An arginine stands on a loop at the edge of this binding site, beside a largely hydrophobic surface of leucines, valines and prolines. It belongs to our target, a polyketide cyclase/dehydrase from Mycobacteriales.

Here is the target sequence: MIMPNRFVISAQRVLAATLDEVWELTSDTGRYGDWVVSVREVTAHHGPATVGKSYRERVTSVGPLTSRAEWTVRTLEPKTLRIDSGVGLAPLRDVVNIFRFAPVGDATTSMTYEFHFTLGPAPLGALVHKILRSSMAAAFDESMRALETVILSERPTQQELREGNEVR

We start from this helical minibinder of 75 residues: SAEEEEKKDFKTVRMAYVKFLKQNGVDAPEVDEDEDINPEKNMLIAQAWFGFFNDNEELLDDFAAHVQAKLEAAQ

Predicted structure:
């Protein structure tokens, strides 16, 4: 049997937020420190995600360790798909983050958070994947929960909406 | 069985990993070749490995070749 040396860690969550809200906040690369659990700090960015532009993060890698990651936006299909390639996460290679989005209802969104990497030879990659899988998937789920919380906390209140309408 | 072979491969990879780190002057938890898999100890070993290769990426191919040779010898 041929063992693969490419691995995926993922989590999926249905958010109590609209597709537009989820897309807008996840497109804002400077804000990943607000909701992505592993991101300690965004140290450089060019605002909203744009194909070919990069952003840099200080991230938690394993336990208390931090790494300096640089992500380049490779694919951006509005409100559907985002793919970024990453460097600076050695020993992991060919690193890719993927966000997938689908509406579930008018006010709810299904989001999938995927992390892909290669590491050879395959038994080494399989061991690393087995060690990291549960903790990283839990961190991805917690990140999506934090994303939802940020969105809900920043929604205009009914009072703010009434005041805005009355002024105009 | 496939489960027993996977466990053997993990022990082989773990031992190769610890030996390689020691050869390169890195502190790593001591393990015996036959020691059962311990999730807490395996996480500490992974932390040492990530820390070492994050700063020494050029040695990763040498390590990968070392692991491959150990796996082939164990067959």
């Amino acid at each position: 049997m041929i063992m693969p040396n490419r691995f995926v860690i993922s989590a999926q969550r249905v958010l109590a937020a609209t597709l537009d809200e989820v897309w807008e906040l996840t497109s804002d690369t400077g804000r990943y420190g607000d909701w992505v659990v592993s991101v300690r700090e965004v140290t450089a960015h060019h605002g909203p995600a744009t194909v070919g532009k990069s952003y840099r993060e200080r991230v938690t890698s394993v336990g208390p360790l931090t790494s300096r990651a640089e992500w380049t936006v490779r694919t951006l299909e509005p409100k559907t798909l985002r793919i970024d390639s990453g460097v600076g996460l050695a020993p992991l290679r060919d690193v890719v983050n993927i966000f997938r989005f689908a509406p579930v209802g008018d006010a709810t969104t299904s989001m999938t958070y995927e992390f892909h990497f290669t590491l050879g030879p395959a038994p080494l990659g399989a061991l690393v994947h087995k060690i990291l899988r549960s903790s990283m998937a839990a961190a991805f789920d917690e990140s999506m929960r934090a994303l939802e919380t940020v969105i809900l906390s920043e929604r205009p209140t009914q009072q703010e909406l009434r005041e805005g309408n009355e002024v105009r | 069985s496939a489960e027993e072979e996977e466990k053997k491969d993990f022990k082989t990879v773990r031992m190769a990993y610890v030996k390689f780190l020691k050869q390169n002057g890195v502190d790593a938890p001591e393990v015996d070749e036959d020691e059962d898999i311990n999730p807490e100890k395996n996480m500490l070993i992974a932390q040492a490995w990530f820390g070492f290769f994050n700063d020494n990426e050029e040695l990763l191919d040498d390590f990968a070749a070392h692991v491959q040779a150990k796996l082939e010898a164990a067959q």

Every structure and every change in binding you will meet is the prediction of a computational model, not an experimental observation. Each candidate is compared with the parent sequence, meaning the best design up to that point.

We begin with A64E, in the binder's third helix, where alanine only grazes the target's G120 and P121. Predicted affinity rises, and E64 joins the parent sequence. The glutamate rests against G120 and forms a salt bridge with that arginine, R93, which already pairs with the binder's D61. Added charge complementarity is the likely benefit.

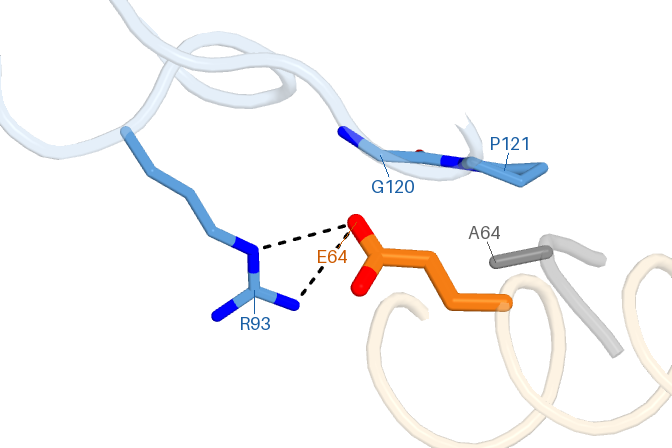
A64E, with the old side chain in gray, the new one in orange, and target residues R93, G120 and P121 in blue. Only one of the repeated predictions is pictured each time, with dashes for its possible hydrogen bonds; the description keeps to bonds found in a majority of the models.

In the second helix, M43Y replaces a methionine that lies against the target's I131. Predicted affinity is essentially unchanged, so methionine stays. The tyrosine keeps I131, reaches the target's V62 and hydrogen-bonds to its backbone at G63, so extra contacts need not bring a gain.

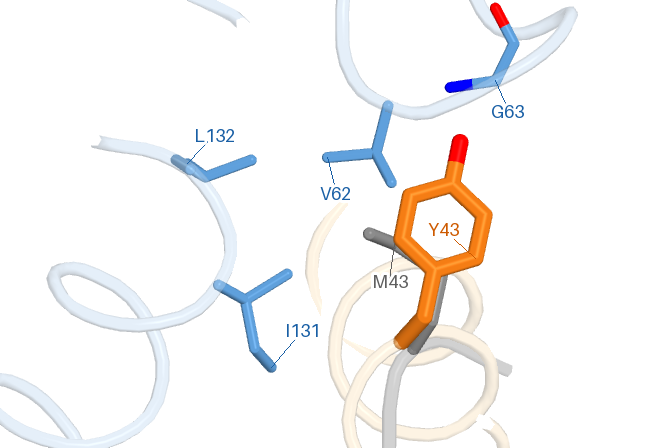
M43Y with target residues V62, G63, I131 and L132.

D9T takes us to the first helix, where aspartate touches the target's P123. Predicted affinity holds level, and we keep D9. Threonine meets the same proline, which suggests that this contact does not depend on charge.

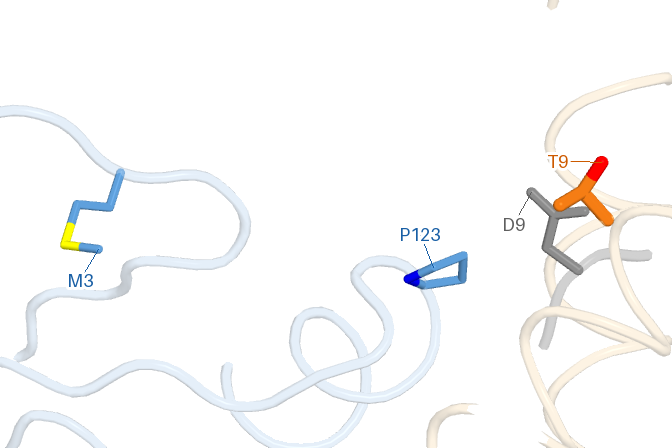
D9T with target residues M3 and P123.

Farther along that helix, Y17I replaces a tyrosine that makes no lasting contact with the target. Predicted affinity is much higher, and this candidate becomes the parent sequence. The isoleucine merely brushes the target's L124, too little to explain so large a change. Elsewhere, the binder's V13 gains the target's L127, binder F53 gains target A90, and binder N54 shifts its hydrogen bonding from the target backbone at G88 and A90 to that at T66. Perhaps a smaller, nonaromatic side chain lets the helices settle better against the site.

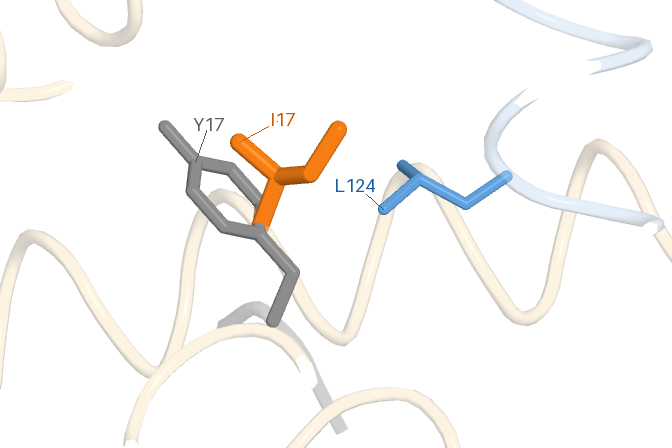
Y17I with target residue L124.

Now consider V67I, in the third helix, where valine sits against the target's P121. Predicted affinity hardly moves, and valine remains. Isoleucine also reaches the target's L124, but other binder residues already cover that leucine, so there may be little left to bury.

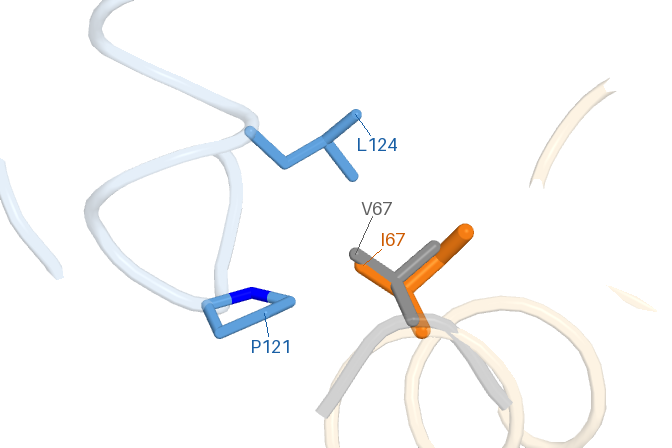
V67I with target residues P121 and L124.

I37E lies in a binder loop, where the isoleucine has no consistent partner on the target. This candidate has higher predicted affinity, so we carry E37 forward. The glutamate forms a salt bridge with the target's K130, probably turning an idle position into a useful charge pair at the rim.

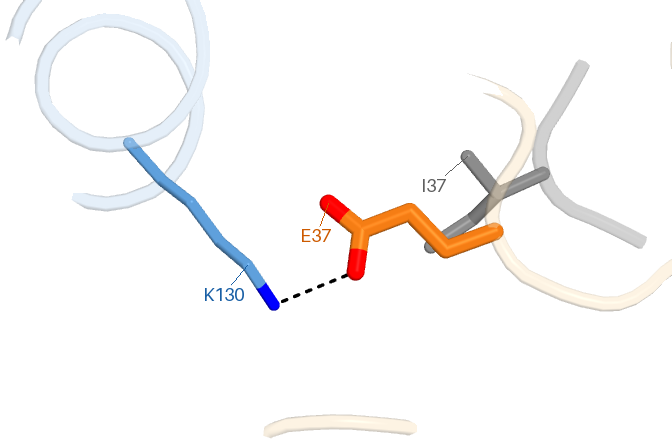
I37E with target residue K130.

In the second helix, A46L replaces an alanine in faint contact with the target's V62 and I131. Predicted affinity rises, and the parent sequence takes on L46. Leucine fits against V128, I131 and L132 on the target's helix, while the binder's Q68 picks up the target's I2. The larger side chain plausibly fills hydrophobic space that a methyl group leaves open.

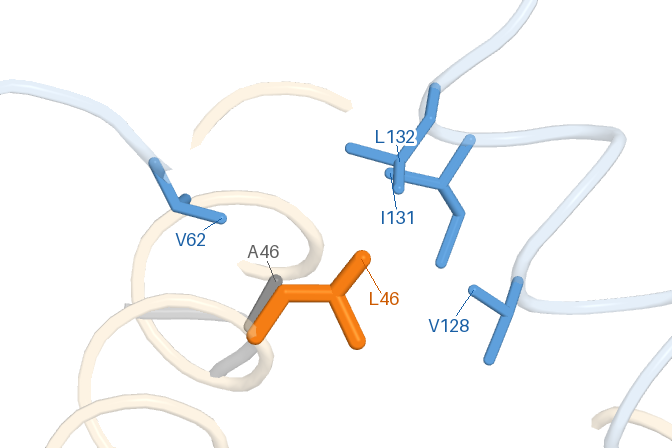
A46L with target residues V62, V128, I131 and L132.

With F63L, we change a third-helix phenylalanine that leans on the target's L124. Predicted affinity falls, so F63 stays. The new leucine no longer holds that contact, and the binder's L46 loses the target's V128. Although binder V67 now touches L124, it apparently cannot make up for the reach of the ring.

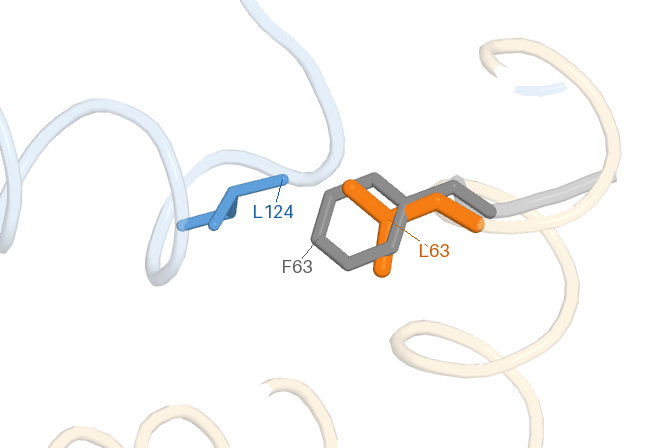
F63L with target residue L124.

I17M revisits the first helix, where isoleucine by now rests against the target's L124. Predicted affinity is about the same, and I17 is retained. Methionine skims the target's L124 and L127, while other contacts come and go. Both aliphatic residues seem to suit this position better than the bulky tyrosine.

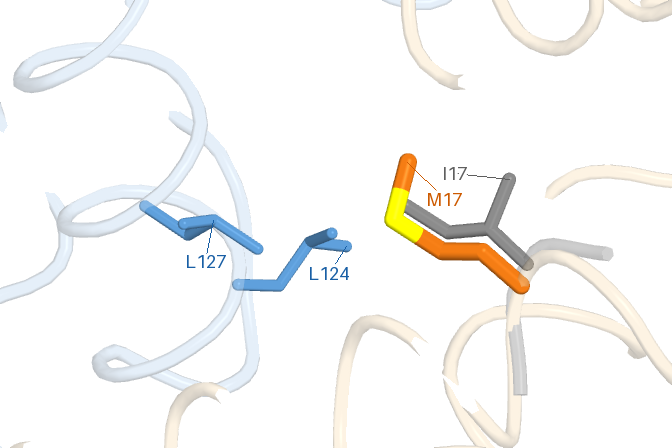
I17M with target residues L124 and L127.

N42S shortens a second-helix asparagine that contacts the target's I131. With no appreciable change in predicted affinity, the parent sequence stands. Serine still touches I131, and the binder's M43 joins it there, so the amide appears dispensable.

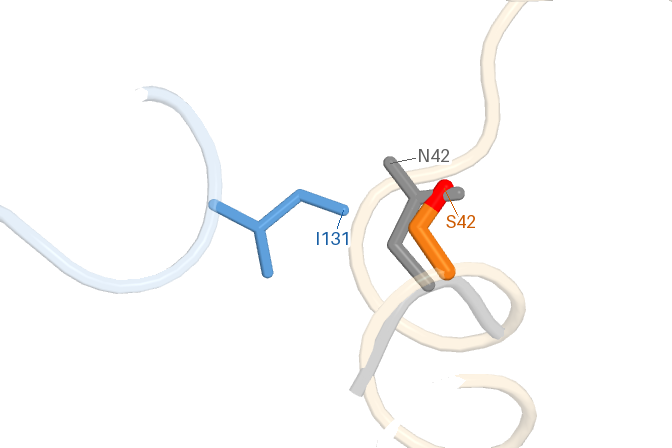
N42S with target residue I131.

On the same helix, F53M replaces a ring lying over A90 and P91 in a target loop. Predicted affinity stays level, and we keep phenylalanine. Methionine retains P91 but gives up A90, amid gains and losses elsewhere. Hydrophobic cover for the proline may be what counts here.

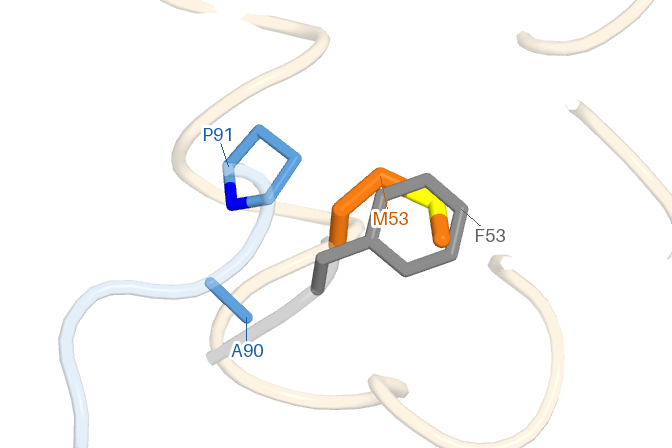
F53M with target residues A90 and P91.

E6Q removes the charge from a first-helix glutamate that just reaches the target's K130. Predicted affinity is comparable, so E6 remains. Glutamine makes no persistent target contact, and the original one is probably too marginal to be missed.

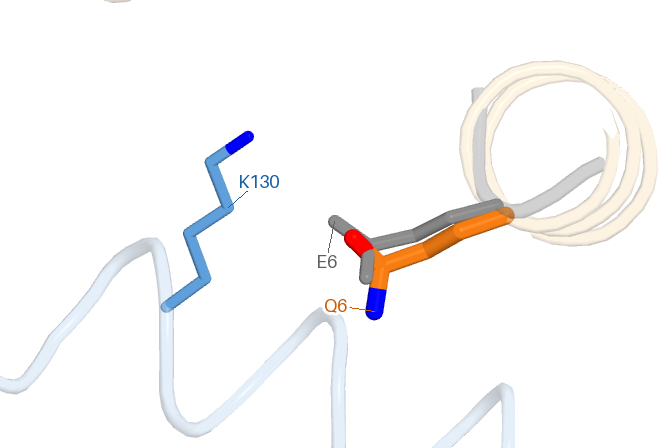
E6Q with target residue K130.

E57K reverses a charge in the third helix, where glutamate lies against the target's A90. The replacement leaves predicted affinity much as it was and is not adopted. Lysine touches A90 only lightly. Neither residue forms a salt bridge with the target, which may be why the sign matters so little.

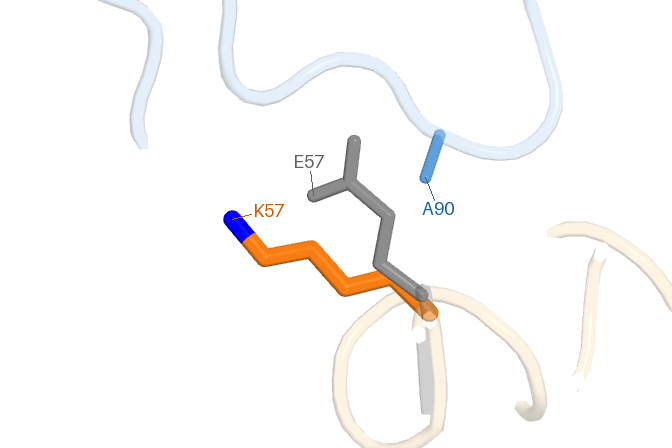
E57K with target residue A90.

In the first helix, V13M lengthens a valine nestled among the target's P123, L124 and L127. Predicted affinity is lower, and valine keeps its place. Methionine touches the same residues, but the binder's D9, L46 and Q68 lose the target's P123, V128 and I2, respectively. The longer chain may crowd this spot and nudge the rest of the interface out of position.

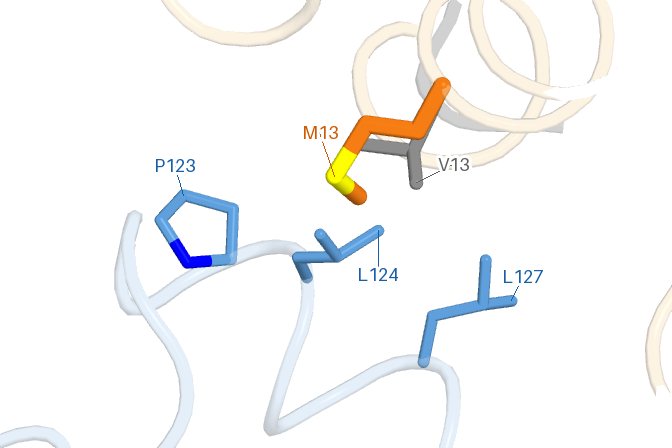
V13M with target residues P123, L124 and L127.

Q47L changes a second-helix glutamine that meets the target's P64. Predicted affinity holds steady, leaving the parent sequence as it is. Leucine spreads across the target's V62, P64 and L65, but binder L46 loses target V128, so the gains and losses may cancel.

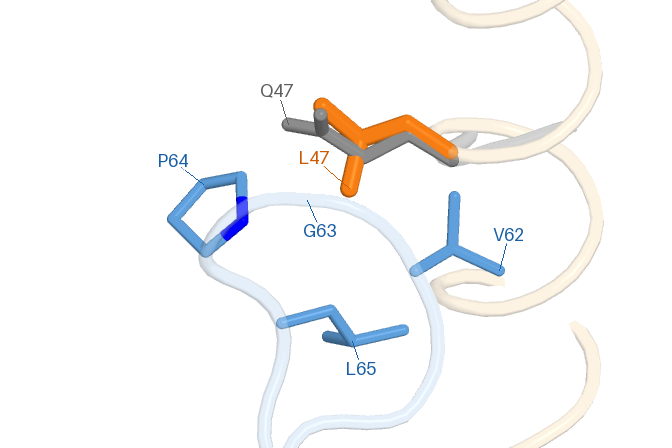
Q47L with target residues V62, G63, P64 and L65.

The best design of the series is therefore Y17I+I37E+A46L+A64E. Its predicted affinity is far higher than that of the starting design, and its interface is modelled with confidence.

Here is its sequence: SAEEEEKKDFKTVRMAIVKFLKQNGVDAPEVDEDEDENPEKNMLILQAWFGFFNDNEELLDDFEAHVQAKLEAAQ

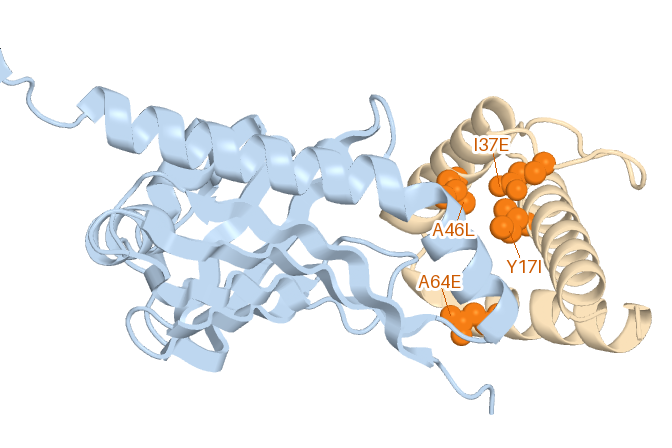
The whole final complex, with the target in pale blue, the binder in pale orange, and the side chains of Y17I+I37E+A46L+A64E as orange spheres.

So what does this target want from a binder? The predictions favor a hydrophobic center with acidic residues at its edges. In the center, the binder's W49, F50 and F53 gather around the target's P91, although W49 and F50 are not varied here, and methionine does about as well at 53. Binder F10, also untested, lies along the target's helix. Leucine is preferred to alanine at binder position 46, facing the target's V128, I131 and L132. Around the target's L124, the favored binder residues are a compact valine at 13, phenylalanine at 63, and isoleucine or methionine at 17, the position with the largest predicted gain.

At the edges, the predictions favor glutamate at binder position 37 for the target's K130, and at 64, alongside D61, for the target's R93. Binder positions 6, 9, 42, 43, 47, 57 and 67 tolerate the replacements tried, without benefit. The predictions argue against tyrosine at 17, the longer methionine at 13 and the smaller leucine at 63, so even on a hydrophobic surface, each side chain has to be the size and shape its position calls for.